Changing a minibinder against an AhpD domain protein

The target was an alkylhydroperoxidase AhpD domain protein from Terriglobales.

Target sequence: MTSEFATNSPQQETQQQHRAVPSSSNLPLVEEDSASEEVRALFGKYRETFGRNDLPGIVLCFATHAPMLRGMLEIAEGLLFVDTHLTRRQKEMIATFVSVQNACPYCADSHSYLFRAEGGSTELLCALRKAETDSPQFTPAEQELLRLCSRVNGDSHSVRPADMERARKAGWNEAQIAEAVHITALFAAFNRIANAFGLSSPYPNGLEGQP

Starting binder sequence: EFNRAALDKRFDEVIDFLLSQGLSKEDQADFLFKFVRHQKKNGIFSQREADYFLFAFKDFMREQQEREQ

Computed backbone of the complex, before any changes:
Amino acid sequence: MTSEFATNSPQQETQQQHRAVPSSSNLPLVEEDSASEEVRALFGKYRETFGRNDLPGIVLCFATHAPMLRGMLEIAEGLLFVDTHLTRRQKEMIATFVSVQNACPYCADSHSYLFRAEGGSTELLCALRKAETDSPQFTPAEQELLRLCSRVNGDSHSVRPADMERARKAGWNEAQIAEAVHITALFAAFNRIANAFGLSSPYPNGLEGQP
Amino acid sequence: EFNRAALDKRFDEVIDFLLSQGLSKEDQADFLFKFVRHQKKNGIFSQREADYFLFAFKDFMREQQEREQ
């Protein structure tokens, strides 16, 4: 067993090689060194709240405007990355499904990864990546929830009381249904922002369970 | 307190073990997701420590893919 000698600057090279650098093709991302004092403070809050060394690309998109970044950090901490009336896995399922429907590769890959991290199976992820609400991989309750999210995402004007009643009959309560509506709309907004900026997916192929 | 140097060492040890098992990339990911969830459930990892491992692993897998190309 041989110990490996590092280069003359091993710590600097090792840390830099472990981080993906966000890139965008259409609008520039905020660069931390040139950001306002207020935005840099919000980046610090992000790092204190989440255990990441890097700032993800979507955060750099929000950072063009301090109120946008501040609001999204509150939503991320209080609603998106925590169990509430819906579990983290259920929220990642909705996020992945909506992001696939809206053709946002950054968001679809990001939330596919997080769905798996929260215990989502490869088989479920495959169904999500096809945007198939009727797959036998979903429970009947999950099928009805995704049908509601699909309608909210693609044709929200046409949502009717009967759509809500189908979700209730499937066992979802009022708070869960309202959360699903909010999460759907929020991810549709994030999908549009990421796509408009031209964010590249920082995720490797094969994590979505493709055979 | 979040100790980055200690987490880097733990991460390297987990990766070394994982690579020693001869697993496919899919099975490596399955192992890491289960490991992190187990450490969280048992109070060994905080949420921040779990995030650190998850995103370090994402970067590791991307680097492996790029080296293969």

Every structure and every gain or loss in binding described here was computed, not measured.

1. In silico, the affinity of the D8->S + F33->E variant fell far below that of the starting design. Binder D8, in helix 1, had made no steady contact, but F33, in helix 2, had packed against target Y113, R116 and A117. The variant could not be placed reliably on the target. Replacing an aromatic ring with a carboxylate probably spoiled that packing, since a charged group is costly to remove from water. The starting sequence remained the working design.

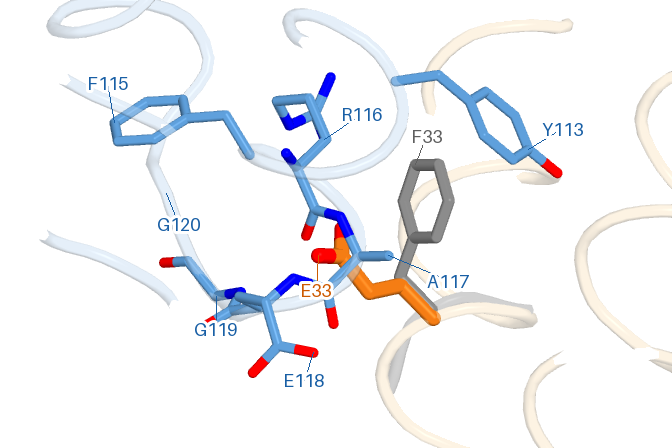
F33->E overlaid on the earlier pose near target Y113, R116 and A117, with the old side chain gray, the new one orange and target residues blue. Only one of the repeated predictions is pictured each time, with dashes for its possible hydrogen bonds; the discussion ignores those that don't recur across predictions.

2. Of the working design and the K25->R + E26->D + A29->M variant, the better predicted binder was the variant. In binder helix 2, A29 had only grazed target L207, whereas the longer methionine packed against it. Shortening E26 to aspartate traded a hydrogen bond to target T122 for a light touch on target Q210, and position 25 had no steady contact before or after. Binder R37 also gained a hydrogen bond to the backbone of target A117. The added hydrophobic packing was a plausible cause, though it was not tested alone. All three changes were carried forward.

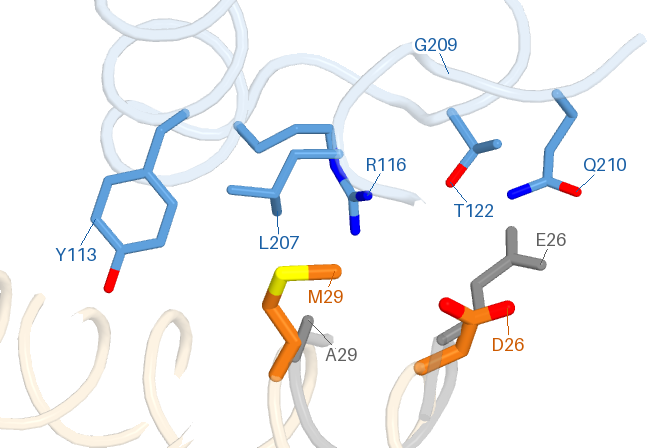
E26->D and A29->M, with target T122, L207, G209 and Q210.

3. I'd call R25->M + K58->L a heavy loser for predicted binding. Binder K58, in helix 3, had packed on target Y113 and Y203 and hydrogen-bonded to Y113 through its backbone, despite lying near the like charge of target R52. Leucine kept the packing and, like the new M25, reached target L207. However, the binder shifted, the bond to Y113 disappeared, binder R37 lost its bond to target A117, and binder R48 stopped packing on target E48 and G51. Extra hydrophobic contact apparently could not repay those losses, and the variant was dropped.

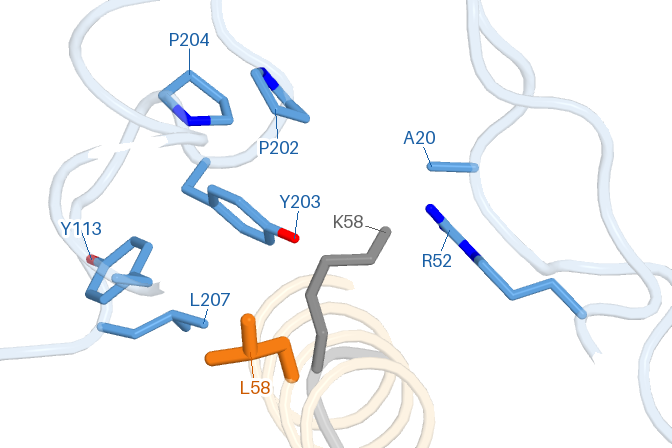
K58->L, with target R52, Y113, Y203 and L207.

4. For the R62->D + R67->K variant, the computed affinity declined steeply. In binder helix 3, R62 had brushed target P202 and P204, and R67 had formed a salt bridge with target E4. Lysine did not keep that bridge despite its positive charge, and aspartate only skimmed P202. As the binder moved, its K58 exchanged a hydrogen bond with target Y113 for one with the backbone of P202, and its M61 came off P204. The damage may thus have spread beyond the changed positions. Neither change was kept.

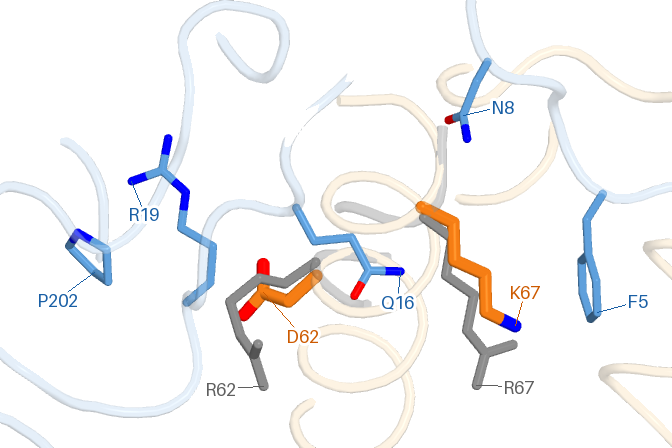
R62->D and R67->K, with the old binder laid onto the new pose near target F5, N8, R19 and P202.

5. In silico, the F55->Q + R62->L + Q65->I variant's affinity dropped sharply relative to the working design. Binder F55, in helix 3, had rested against target R52 and L114, while glutamine scarcely reached R52. The new L62 and I65 both settled on target L207, and position 65 lost its hydrogen bond to the backbone of target N205. In the shifted pose, binder M61 moved from target P204 to L207, and binder R48 stopped packing on target E48. Gathering nonpolar side chains around L207 may have pulled the helix out of a better arrangement. The working design stayed as it was.

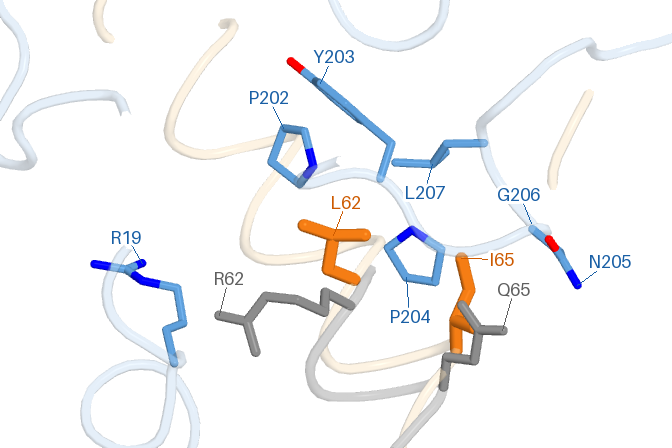
R62->L and Q65->I, with target P202, P204, N205 and L207.

6. Between the working design and the D51->E + F55->W + Q64->E variant, the working design was by far the better modelled binder. In binder helix 3, D51 had lightly touched target F50 and G51, and Q64 had no steady partner. No dependable pose emerged for the variant. Tryptophan may have been too bulky for the place that binder F55 occupied against target R52 and L114, but the other changes could also have contributed. All were discarded.

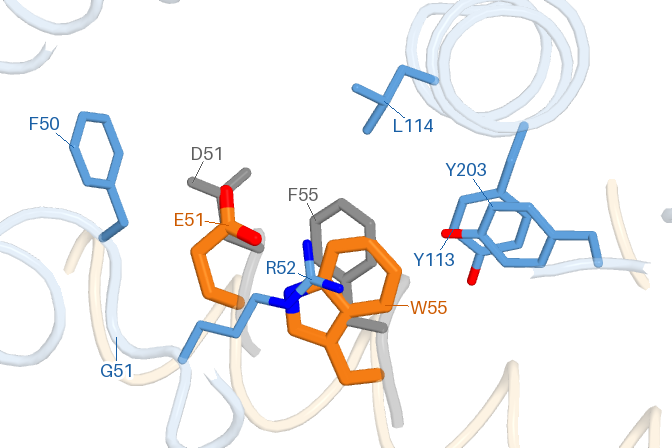
F55->W and D51->E, with target F50, G51, R52 and L114.

7. I'd rate F2->T + F33->Y a major loss for expected binding. Binder F2, in a loop, had only a glancing contact with target G51, which made F33 the likelier source of trouble. Tyrosine adds just a hydroxyl, but that group needs room and a hydrogen-bond partner, which the patch at target Y113, R116 and A117 may not have offered. The variant's placement was too uncertain to check this, and it was set aside.

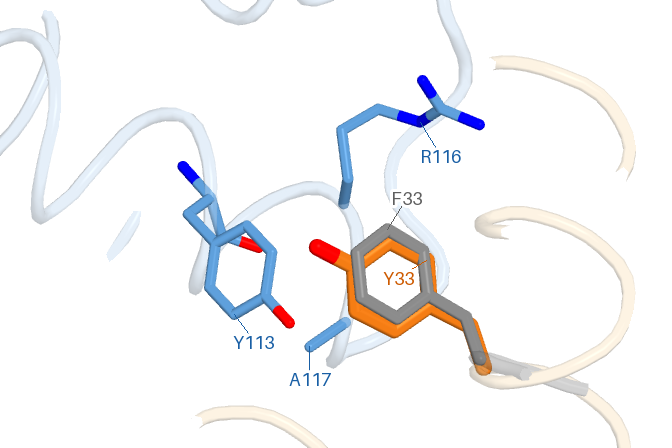
F33->Y overlaid on the earlier pose, with target Y113, R116 and A117.

8. For the L19->Y + R37->A + R67->G variant, predicted affinity fell greatly. Binder L19, in helix 1, had packed on target M1. Binder R37, in helix 2, had bonded to the backbone of target A117 and lain against G119, while binder R67 had paired with target E4. Alanine and glycine cannot make those side-chain bonds, which may explain why no convincing pose was found. The working design was retained.

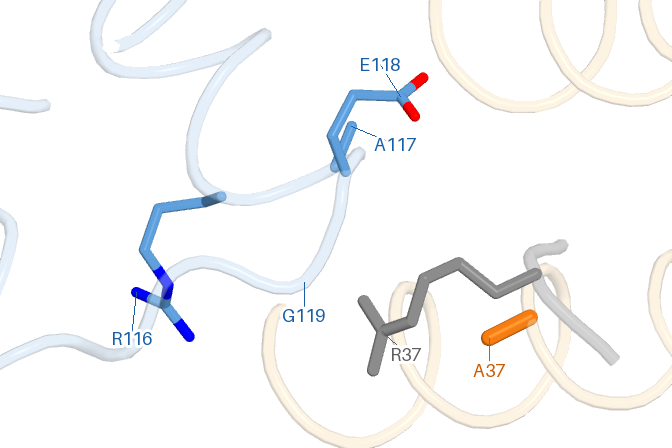
R37->A, with target R116, A117, E118 and G119.

9. In silico, the D12->E + F55->E variant bound far more weakly than the working design. The change at binder position 12, in helix 1, was conservative and involved no steady contact, whereas F55 had packed on target R52 and L114. Glutamate might seem a natural partner for that arginine, yet the variant had no well-defined pose. A full charge beside the nonpolar L114 may have cost more than a salt bridge could return. Neither change went forward.

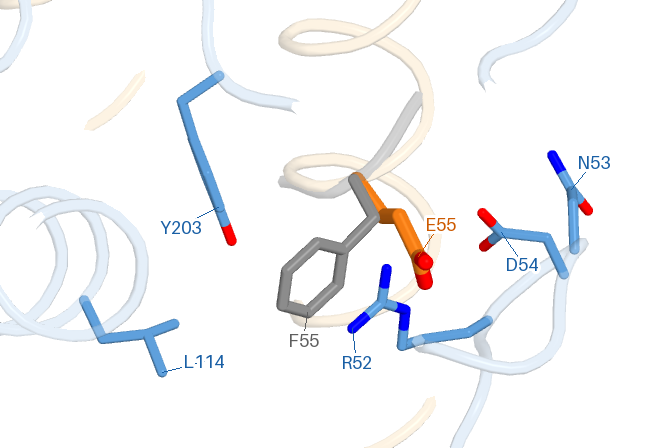
F55->E overlaid on the earlier pose, with target R52, D54, L114 and Y203.

10. Of the working design and the K40->Y + F57->M variant, the working design was predicted to bind much better. Binder K40, in helix 2, had only brushed target E118, and binder F57, in helix 3, had only brushed target Y113. Such faint contacts did not explain why the variant could no longer be placed with confidence. It was dropped.

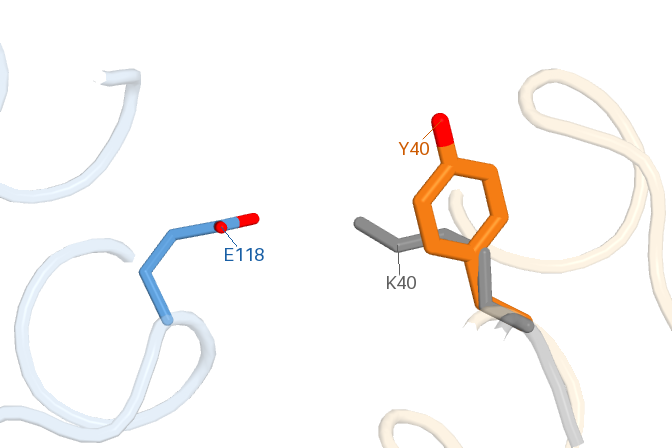
K40->Y overlaid on the earlier pose, with target E118.

11. I'd call F33->M + K40->R a big loser for modelled binding. Arginine preserved the charge at binder position 40, on the fringe of target E118, and methionine kept position 33 hydrophobic. Even so, no reliable pose remained. This suggested that target Y113, R116 and A117 suited the flat, rigid face of a phenyl ring better than a flexible nonpolar chain. The working design stood.

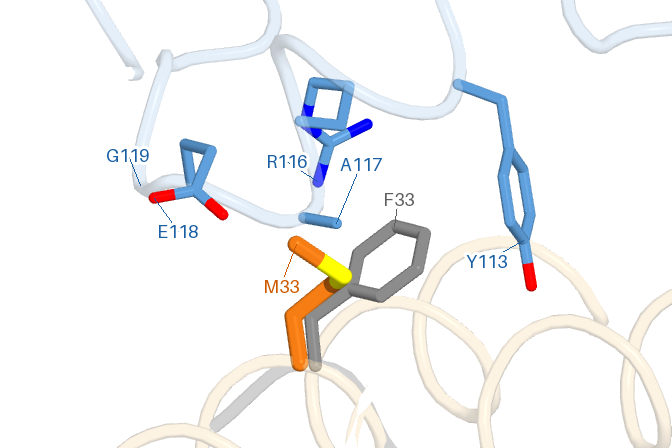
F33->M overlaid on the earlier pose, with target Y113, R116 and A117.

12. For the E63->A + Q65->I variant, the computed affinity held about steady. In binder helix 3, alanine removed a negative charge from beside target E4 and just reached target H18. Isoleucine gave up glutamine's hydrogen bond to the backbone of target N205 but packed along target P204, G206 and L207. The pose shifted, taking binder M61 from P204 to L207. Relief of repulsion and new packing may have roughly balanced the lost contacts, and the changes were not adopted.

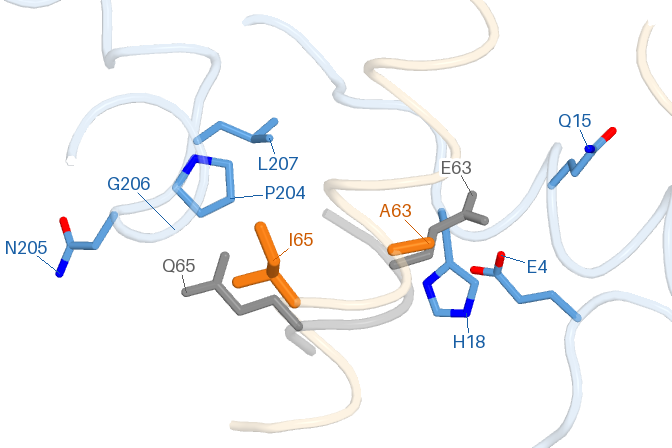
Q65->I and E63->A, with target E4, H18, P204, N205 and L207.

13. In silico, the S24->N + A50->T variant's affinity improved over the working design. Neither binder position 24, in a loop, nor position 50, in helix 3, made steady contact before or after, so direct contacts did not explain the gain. Nearby, target G51 changed partners: binder R48 stopped packing on it, binder D51 began to, and binder Y52 formed a backbone-to-backbone hydrogen bond with it. The changes may have acted indirectly by adjusting how helix 3 sat. Both entered the working design.

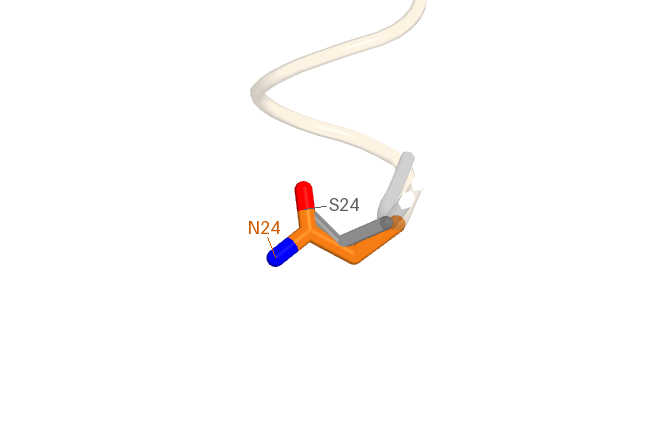
S24->N, with no target residue close enough to be drawn.

14. Between the new working design and the D12->E + F33->L variant, the working design was the stronger predicted binder by a wide margin. Binder D12 again had no steady contact to lose, while F33 had still been seated on target Y113, R116 and A117. The variant gave no trustworthy pose. Leucine is hydrophobic but smaller and branched, and it probably could not reproduce the ring's fit. Both changes were left behind.

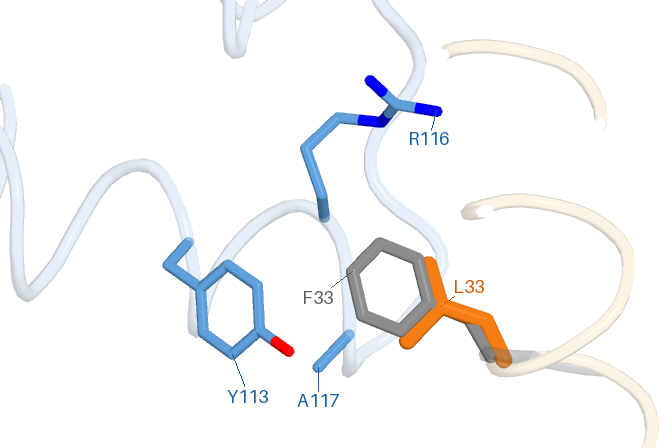
F33->L overlaid on the earlier pose, with target Y113, R116 and A117.

15. I'd count R25->I + R62->E a severe loss for computed binding. By this stage, binder R62 packed on target P202 and hydrogen-bonded to the backbone of target Y203. Glutamate, which cannot donate to a backbone carbonyl as arginine can, kept only a trace of contact with P202. Binder position 25 lost its light touch on target P204 and N205. The pose also moved, loosening binder R48 from target R47 and E48, and binder D51 from target G51. As with aspartate earlier, an acid seemed poorly suited to position 62. The variant was discarded.

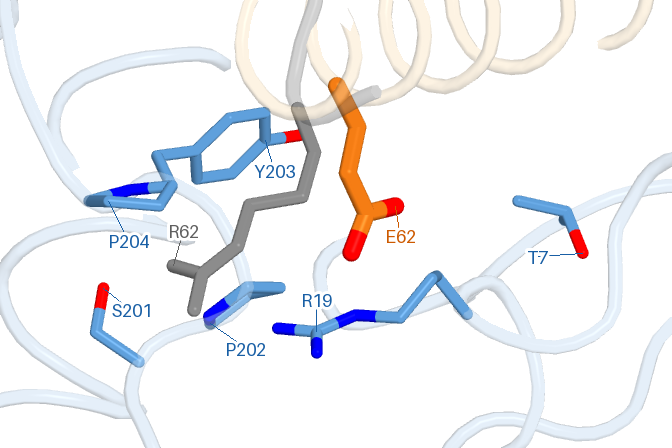
R62->E, with target R19, P202, Y203 and P204.

16. For the F33->D + M61->Y variant, the expected affinity declined drastically. Both original binder residues had packed on target Y113, with F33 also covering target R116 and A117, and M61 reaching target P204. The variant's position on the target was unresolved. A short, charged aspartate was an unlikely substitute for the ring, and the bulkier tyrosine may have added crowding. The working design was unchanged.

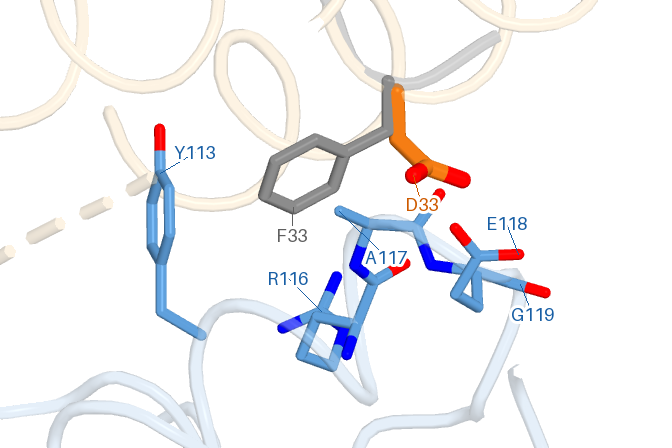
F33->D overlaid on the earlier pose, with target Y113, R116 and A117.

17. In silico, the D51->G + F55->N variant bound better than the working design. Binder F55 had simply packed on target R52, whereas asparagine both packed on it and formed a hydrogen bond. Glycine at binder position 51 gave up packing on target G51 and only grazed target F50. The binder resettled: its Q47 bonded to the backbone of target F81, its R37 packed on target E118, and its R48 returned to target G51. In exchange, binder R48, Y52 and R62 lost hydrogen bonds to the backbones of target E48, G51 and Y203, respectively. The smaller residues may together have let helix 3 sit more favorably, with a short neutral amide meeting R52. Both changes were kept.

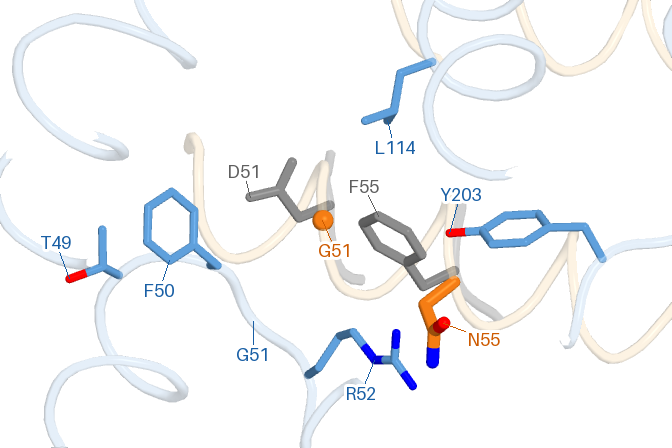
F55->N and D51->G, with target F50, G51, R52 and L114.

That last variant was the best design overall and was predicted to bind far better than the start. It carried S24->N + K25->R + E26->D + A29->M + A50->T + D51->G + F55->N, and its interface was modelled with confidence.

Final binder sequence: EFNRAALDKRFDEVIDFLLSQGLNRDDQMDFLFKFVRHQKKNGIFSQRETGYFLNAFKDFMREQQEREQ

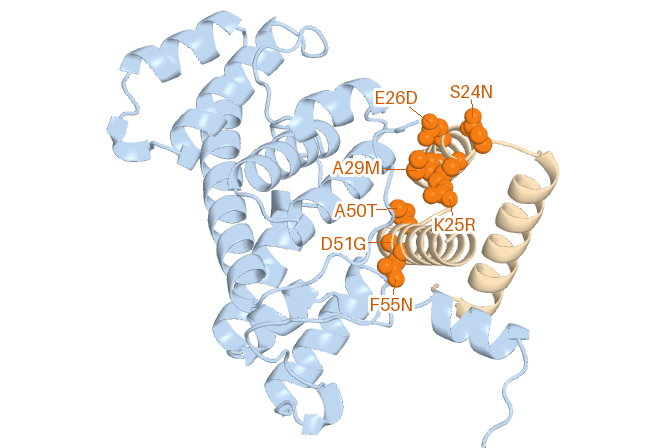
The whole final complex, with the target pale blue, the binder pale orange and the side chains that differ from the start as orange spheres.

The predictions favored a binder that met this target with helices 2 and 3. On helix 2, the clearest preference was for phenylalanine at position 33, against target Y113, R116 and A117. Every variant with glutamate, aspartate, tyrosine, methionine or leucine there fared far worse. Around that ring, the favored design had an acid at 30 for a salt bridge with target R116, an arginine at 37 to reach the backbone of target A117, and a hydrophobic methionine at 29 against target L207.

On helix 3, binder L54, F57, K58 and M61 gathered around target Y113, supplying nonpolar packing and backbone hydrogen bonds. Long polar side chains held the target's backbone on either side: binder Q47 and R48 bonded to target F81 and R47, and binder R62 and Q65 to target P202 and N205. Facing target R52, the predictions favored asparagine at 55 together with glycine at 51, while variants carrying the larger glutamine, glutamate or tryptophan at 55 did poorly.

Besides replacing F33, the predictions argued against putting an acid at binder position 62, stripping the arginines at 37 and 67, and trading K58 or R62 for leucine, even though that added contact with target L207. Because changes always came in groups, each preference for a single position remained an inference.